# Nanobody variants against a bacterial regulator of ribonuclease activity B domain-containing protein

Target sequence: METNKASIDATYSQMQQDGWDTSSPLQWGFFFIAKAEEDLMGIYSELVDHDYVVQNVHQDDEGDWTLFVSKTEVLAADKLARRCSAFNELAEAYGAFFDGWDVERLQADEAEQVH

Starting nanobody, numbered sequentially along the chain: EVQLVESGGGLVQPGGSLRLSCAASGRTSSIRLMAWYRQAPGKGRELVAGIRSSGRTKYADSVKGRFTISRDNAKNTLYLQMNSLRPEDTAVYYCVASELFGNSLSGFGISENDYWGQGTLVTVSS

The two are predicted to dock like this:
Amino acid sequence: METNKASIDATYSQMQQDGWDTSSPLQWGFFFIAKAEEDLMGIYSELVDHDYVVQNVHQDDEGDWTLFVSKTEVLAADKLARRCSAFNELAEAYGAFFDGWDVERLQADEAEQVH
Amino acid sequence: EVQLVESGGGLVQPGGSLRLSCAASGRTSSIRLMAWYRQAPGKGRELVAGIRSSGRTKYADSVKGRFTISRDNAKNTLYLQMNSLRPEDTAVYYCVASELFGNSLSGFGISENDYWGQGTLVTVSS
């Protein structure tokens, strides 16, 4: 995927405006796509030693495989940008595609804010 | 809190078209992702199409080329243009909104923090 620091900075600003604590641990998700499951297993084997959790591996109706990994951690915007660049390189090394990231707040914080 | 209200469902012949609308109200500035899900009788819910606040979209393979998702941010309204309708498109269609931040297209999933509309029925009768 295209790595754009300005887009990441804008997203962090919006997270902060919405009341998220971007300096605390959040659940970060990262997604990889490949034509062959074995390419994703190579990516997983490189990530397993860095505390990533495999949340899902599946194949869609067109035959594309998706790997969804997660990690609960504190990520500053500049570190996320470097992570995305590293994941682009990792995906390319295995003939895969880094599809990007998402992030969720931890459940306890959201329950407290609702009530 | 976000409230979602769908409209535009109805009965249509195969090959016909419908346009679904979903009006969002409440704290809509926190919404980062909106989607259409559908549930056919006797089946589970499935993603039809999703759109992130960035404009990035995702479609189920079964609807690619026939359905178009769009969002009017000024009106806080999500649309689904459904063309070339088939009997297998018969389902209750749900509008879904999520506060999930990100840029992944593969991450269109259900979170326990998602908001759901009550659904609008689409029937395609052969």

Every structure described here, and every gain, loss or tie, is a computed estimate rather than a measurement.

## CDR3 and the target's strands

What happens when the binder's Asn113, in CDR3, is swapped to Arg? The variant ranks about the same as the start. Asn113 only grazes target Gln107, whereas Arg rests against it, but binder Glu112 gives up its own packing on that residue. One contact may simply replace another, and the starting design remains the current lead.

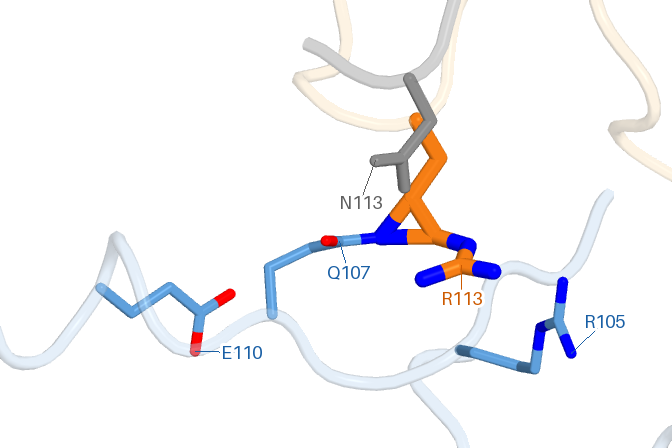
Binder Asn113 to Arg, with the old side chain in gray, the new one in orange and target Arg105, Gln107 and Glu110 in blue. Here and below, any dashes link polar atoms that lie close in one sampled model; a bond that most other predictions lack is treated as absent in the text.

How does the binder fare with Ser29 to Ile in CDR1 and Ser104 to Trp in CDR3? The pair is disfavored by the calculation. Ser29 lightly touches target Asp18, while Ser104 sits against target Phe31, Gly100 and Trp101 and hydrogen-bonds to Asp99. The variant cannot be placed reliably on the target. Crowding by Trp is plausible, but neither swap is tested alone.

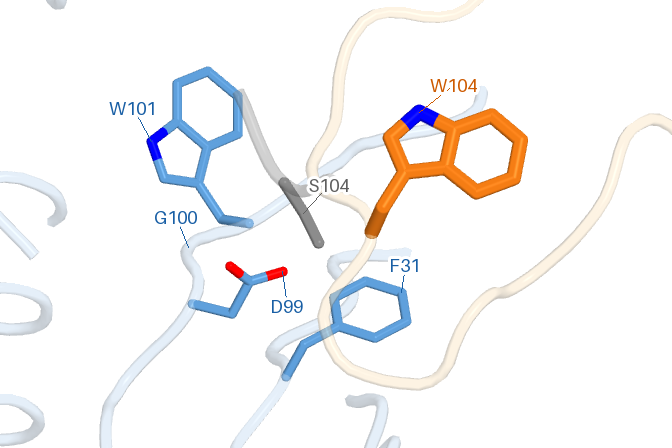
Binder Ser104 to Trp, laid onto the earlier design's pose, with target Phe31, Asp99, Gly100 and Trp101.

What follows from two CDR3 swaps, Leu100 to Arg and Leu105 to Asn? The modelled interface improves, and both swaps enter the current lead. Leu100 lies against target Asp102 and Glu104; Arg forms a salt bridge with Asp102 and contacts Val103 and Glu104. Asn105 adds a hydrogen bond to target Asp99 as binder Ser104 loses one. A positive charge should suit this acidic patch, though this variant alone cannot divide the credit.

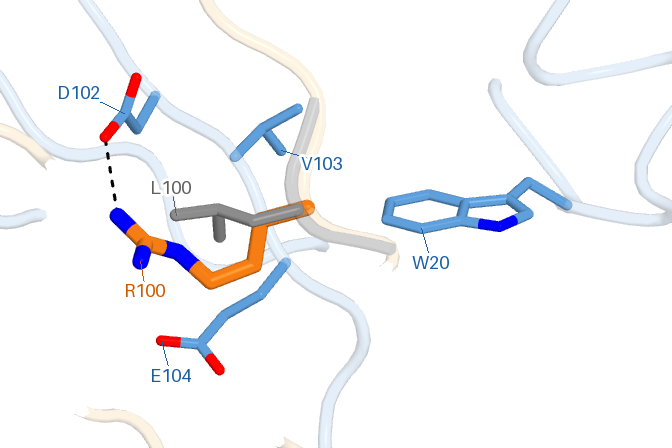
Binder Leu100 to Arg, with target Trp20, Asp102, Val103 and Glu104.

What does Gly107 to Pro do in CDR3? It ranks worse than the current lead. Gly brushes target Phe31 and Asp102, and Pro only Phe31. Binder Asn105 also loses its side-chain bond to target Asp99, and binder Arg32 its packing on target Gln14. Proline restricts the backbone, which may disturb the loop's shape.

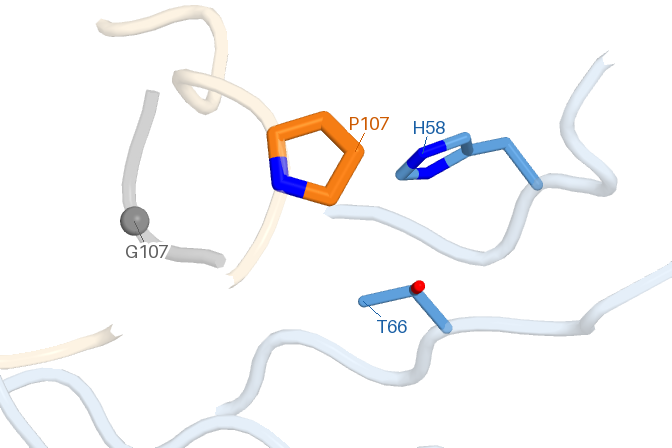
Binder Gly107 to Pro, with the old binder laid onto the new pose near target His58 and Thr66.

## The target's helix and nearby charges

Does Phe101 to Tyr, in CDR3, change the ranking? It stays essentially level, and Phe is kept. Both rings nestle against target Thr11, Gln14, Met15 and Trp20, with a backbone hydrogen bond to Val103. The new hydroxyl bonds to target Asp18 and the Gln14 backbone, but binder Arg32 and Asn105 each lose a contact, perhaps offsetting the gain.

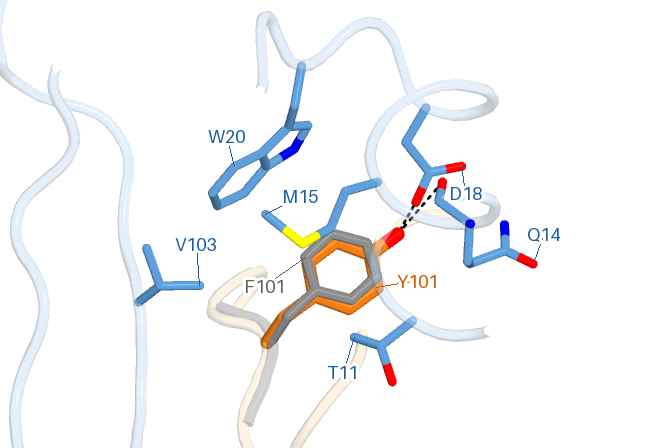
Binder Phe101 to Tyr, with target Thr11, Gln14, Met15, Asp18 and Trp20.

What about Glu99 to Thr, also in CDR3? This variant underperforms in silico. Glu forms a salt bridge with target Arg105, while the shorter, neutral Thr finds no stable partner. The binder also shifts on the target and other contacts rearrange, so the salt bridge alone may not account for the result.

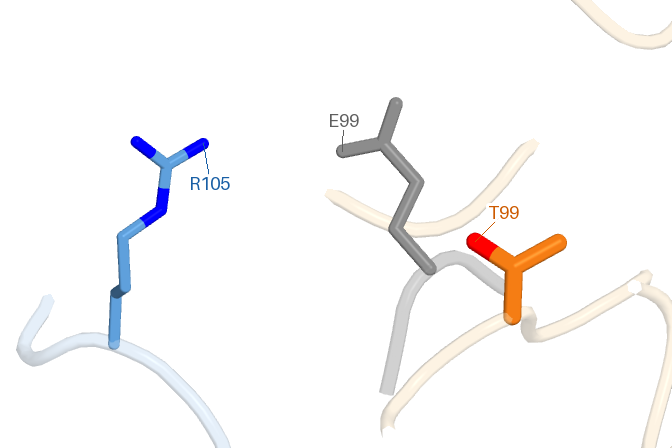
Binder Glu99 to Thr, with target Arg105.

How do Glu99 to Met and Asn105 to Tyr behave together? The calculation finds little difference, and neither is adopted. Met gives up the salt bridge to target Arg105 and only skims Trp20. Tyr keeps the backbone bond to target Asp99 but lacks Asn's side-chain bond. The contacts do not explain the tie, and the swaps could have opposing effects.

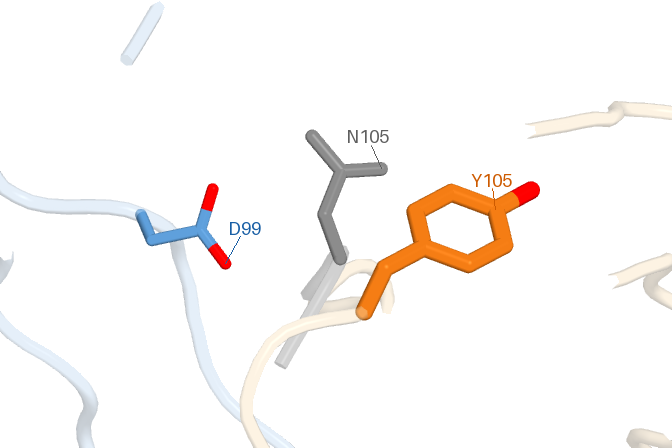
Binder Asn105 to Tyr, with target Asp99.

What is the effect of Arg52 to Tyr in CDR2? It is predicted to diminish binding. Arg52 makes a salt bridge with target Asp102, whereas Tyr holds no lasting contact, and binder Ser106 also loses its packing on target Phe31. A neutral ring probably cannot replace a positive charge beside this acidic strand.

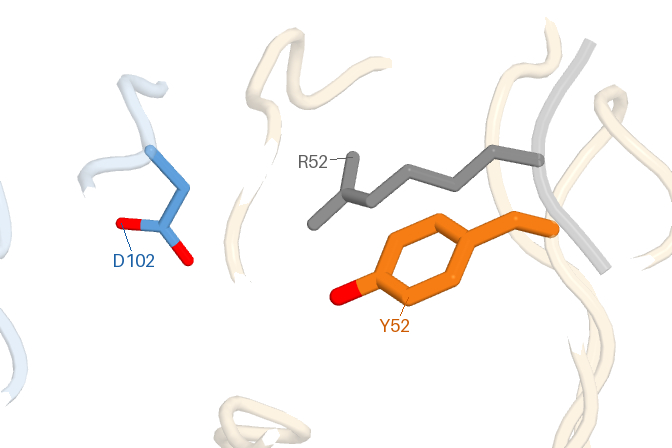
Binder Arg52 to Tyr, with target Asp102.

What if Phe101 to Tyr comes with Ser106 to Asp in CDR3? The modelled interface deteriorates. Tyr keeps the ring's contacts and again bonds to target Asp18. Asp106 gains a hydrogen bond to target Thr66, but replaces serine's side-chain bond to target Asp99 with a nearby like charge. Since Tyr101 alone is neutral, Asp106 is the likelier cause, plausibly through repulsion.

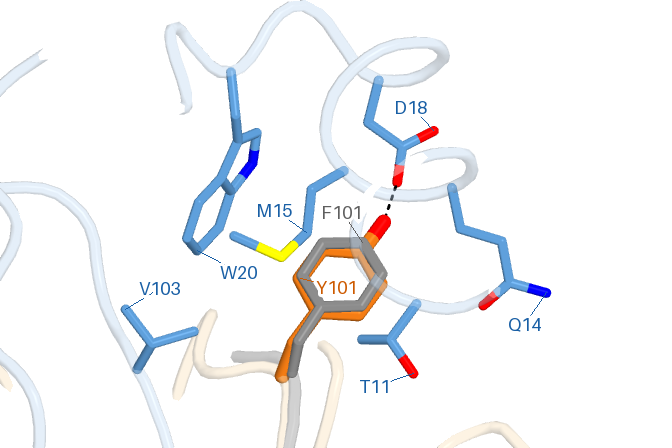
Binder Phe101 to Tyr, with target Thr11, Gln14, Met15, Asp18, Trp20 and Val103.

## Along target Asp99 to Glu104

Where does Asn103 to Ser, in CDR3, rank? It ranks worse than the current lead. Ser preserves the hydrogen bonds to the backbone of target Trp101 and adds one to its side chain, but no longer reaches target Met1. The shorter side chain may fill this space less well.

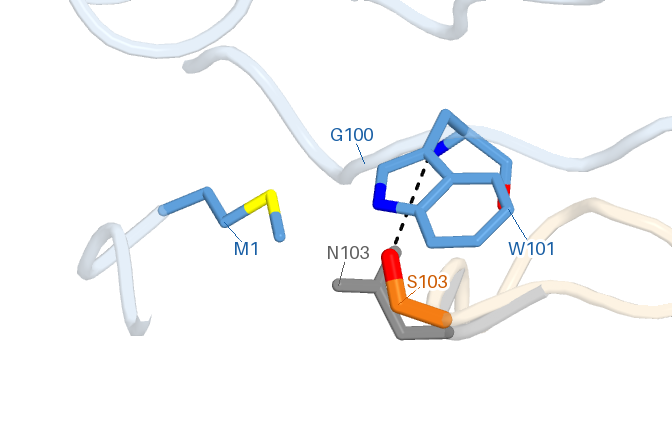
Binder Asn103 to Ser, with target Met1, Gly100 and Trp101.

What comes of Asn105 to Leu, which restores the binder's starting residue? It is strongly favored by the calculation and becomes the current lead. Leu keeps the backbone bond to target Asp99 and loses the side-chain one, and the salt bridge from binder Glu99 to target Arg105 also disappears. These losses do not explain the gain. Arg100 is now the only difference from the start, so the earlier paired improvement can be credited to it.

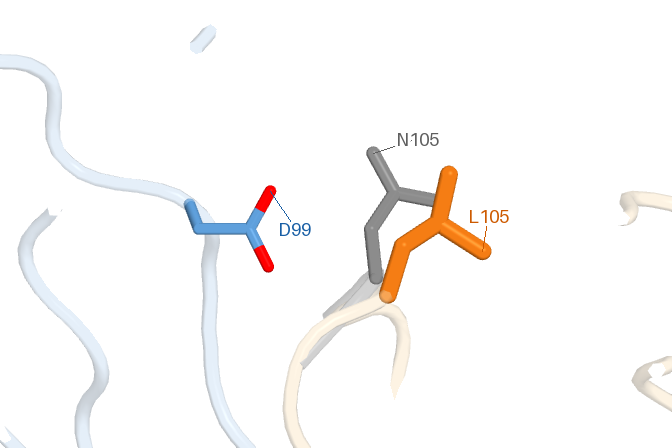
Binder Asn105 to Leu, with target Asp99.

How does the binder respond to Asn103 to Met with Asn113 to Trp? The variant ranks far worse. Met extends its packing to target Ser7 and Ile8 but cannot make Asn's side-chain bond to the Trp101 backbone. In the current lead, Asn113 hydrogen-bonds to target Glu104 and Gln107, while Trp makes no consistent contact. Both swaps remove polar interactions, and either could be responsible.

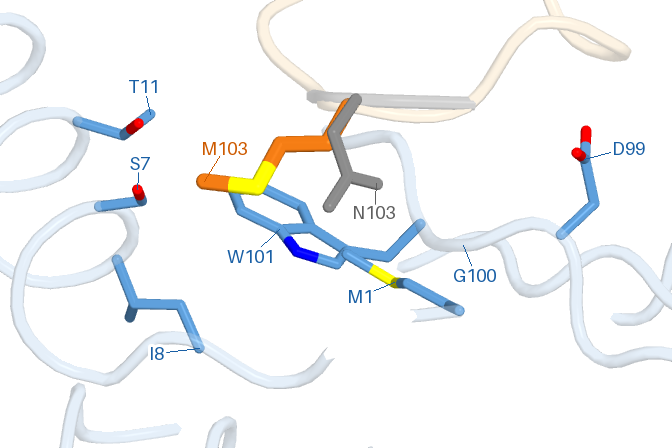
Binder Asn103 to Met, with target Met1, Ser7, Ile8 and Trp101.

What does Arg100 to Tyr do to the binder? It is predicted to diminish binding sharply. Arg pairs with target Asp102 and lies along Val103 and Glu104. The Tyr variant yields no trustworthy pose, so its contacts are unknown, but the poorer ranking of both Leu and Tyr suggests that positive charge matters here.

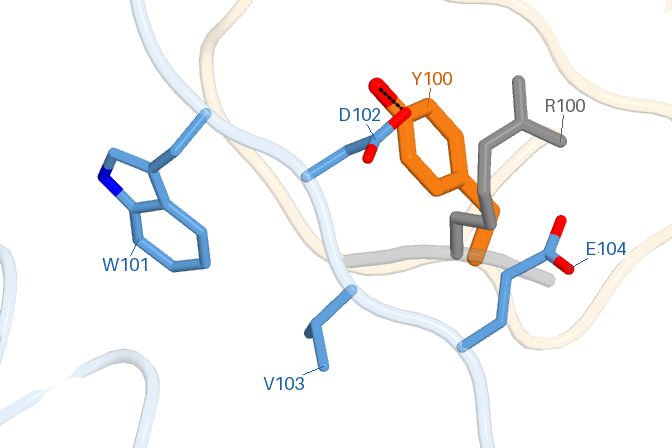
Binder Arg100 to Tyr, with target Trp101, Asp102, Val103 and Glu104.

And Arg52 to Gly in CDR2? The variant underperforms by a wide margin in silico. Removing the side chain removes the salt bridge to target Asp102, and binder Leu105 loses its backbone bond to target Asp99. Both a large and a tiny neutral replacement fall short, pointing to charge rather than bulk.

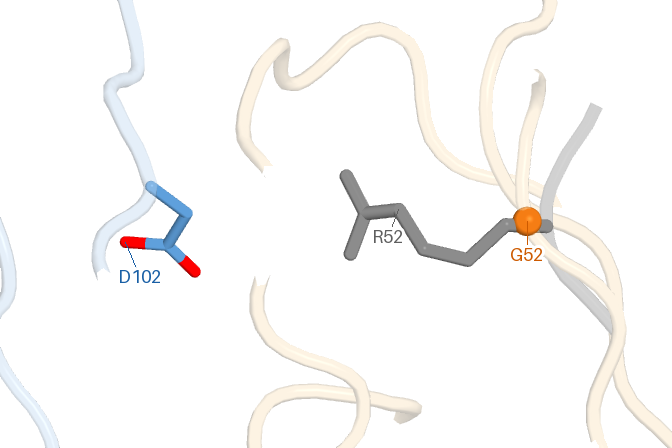
Binder Arg52 to Gly, with target Asp102.

## Around target Trp20, Phe31 and Trp101

How does Phe101 to Leu in the binder compare? The modelled interface deteriorates greatly. Leu still meets target Thr11, Gln14, Met15 and Trp20 and bonds to the Val103 backbone, but misses Asp18, which Phe touches in the current lead. Binder Asn103 also loses contact with target Met1. Since Tyr is tolerated, this surface seems to prefer a broad aromatic ring.

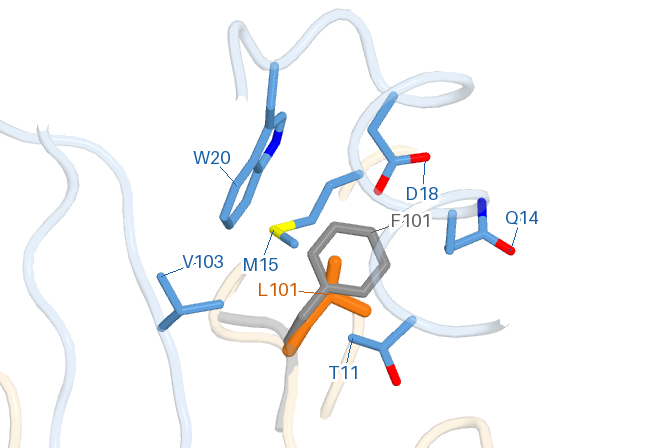
Binder Phe101 to Leu, with target Thr11, Gln14, Met15, Asp18 and Trp20.

What results from Ser106 to Phe in CDR3? It is heavily disfavored by the calculation. Ser touches target Phe31 and bonds to Asp99 through both backbone and hydroxyl. Phe keeps only the backbone bond and leans on target Ile33 and Asp99 instead of Phe31. Together with the Asp variant, this suggests a need for a small, neutral hydrogen-bond donor.

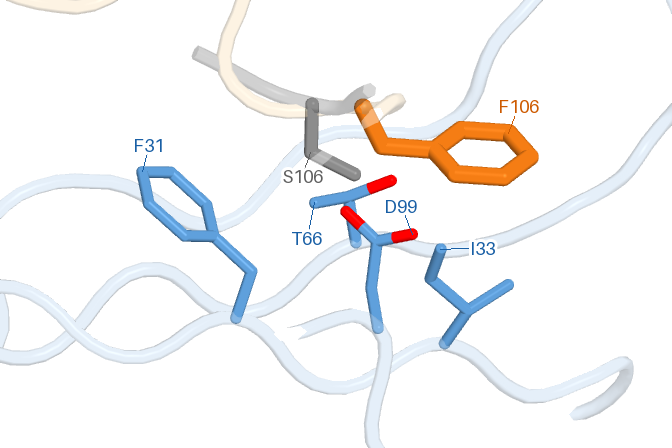
Binder Ser106 to Phe, with target Phe31, Ile33, Thr66 and Asp99.

How does Ser104 to Arg fare in the same loop? It ranks far worse. Arg gains a salt bridge with target Asp99 and still touches Phe31, but loses serine's backbone pairing with Trp101 and its hydrogen bond to Asp102. Binder Leu105 and Ser106 lose contacts too. As may be true of Trp, a large side chain probably pushes the loop out of place, even when its charge is complementary.

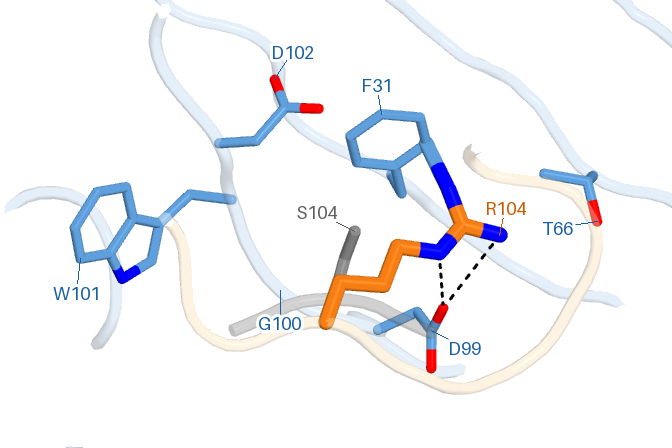
Binder Ser104 to Arg, with target Phe31, Asp99, Gly100, Trp101 and Asp102.

What happens with Leu33 to Asn in CDR1 and Asn103 to Tyr in CDR3? The pair underperforms in silico. Position 33 loses its faint contact with target Asp102. Tyr103 retains packing against target Met1 and Trp101 but, like Met, lacks the side-chain bond to the Trp101 backbone. That loss may matter, although the two swaps cannot be separated.

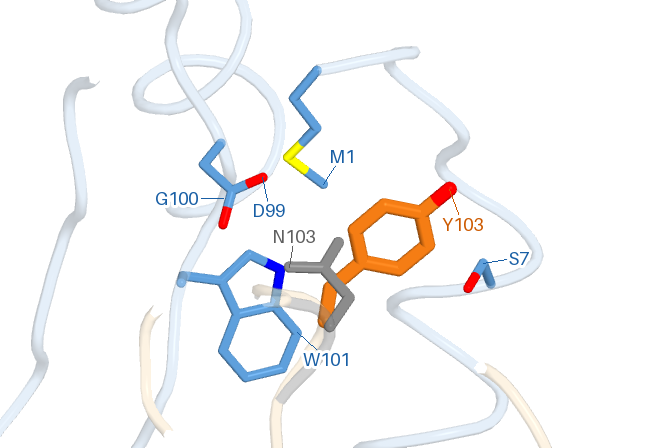
Binder Asn103 to Tyr, with target Met1, Ser7, Gly100 and Trp101.

## The whole interface

The best design overall differs from the start only by Leu100 to Arg. It ranks far better than the start, and its interface is predicted with confidence.

Its sequence: EVQLVESGGGLVQPGGSLRLSCAASGRTSSIRLMAWYRQAPGKGRELVAGIRSSGRTKYADSVKGRFTISRDNAKNTLYLQMNSLRPEDTAVYYCVASERFGNSLSGFGISENDYWGQGTLVTVSS

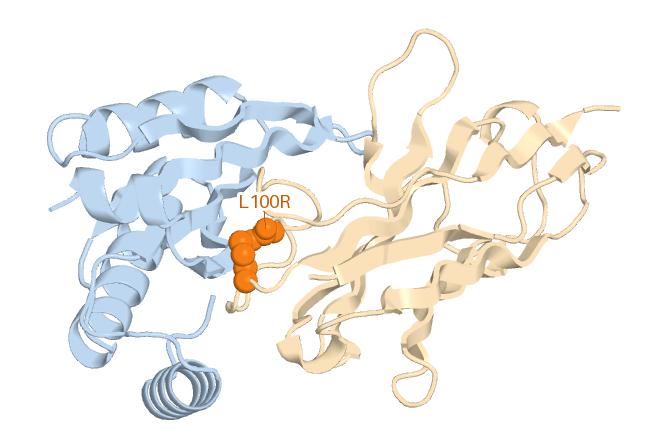
The final complex, with the target in pale blue, the binder in pale orange and the side chain from Leu100 to Arg as orange spheres.

The predictions favor a binder whose CDR3 backbone pairs with the target's strand at Trp101 and Val103, while binder Arg52 and Arg100 both bring positive charge to target Asp102. Binder position 101 does best with an aromatic ring, Phe or Tyr, against the target's helix and Trp20.

Further along CDR3, the calculations prefer Asn103, which both reaches target Met1 and bonds to the Trp101 backbone, and small serines at 104 and 106 beside target Phe31 and Asp99. Leu is favored over Asn at binder position 105, Gly over Pro at 107, and Glu over Thr at 99.

The predictions argue against neutralizing either of those arginines, putting bulk at binder position 104 or 106, or placing a negative charge beside target Asp99. An extra hydrogen bond or salt bridge is no guarantee of a better ranking, especially when backbone pairing is lost in exchange.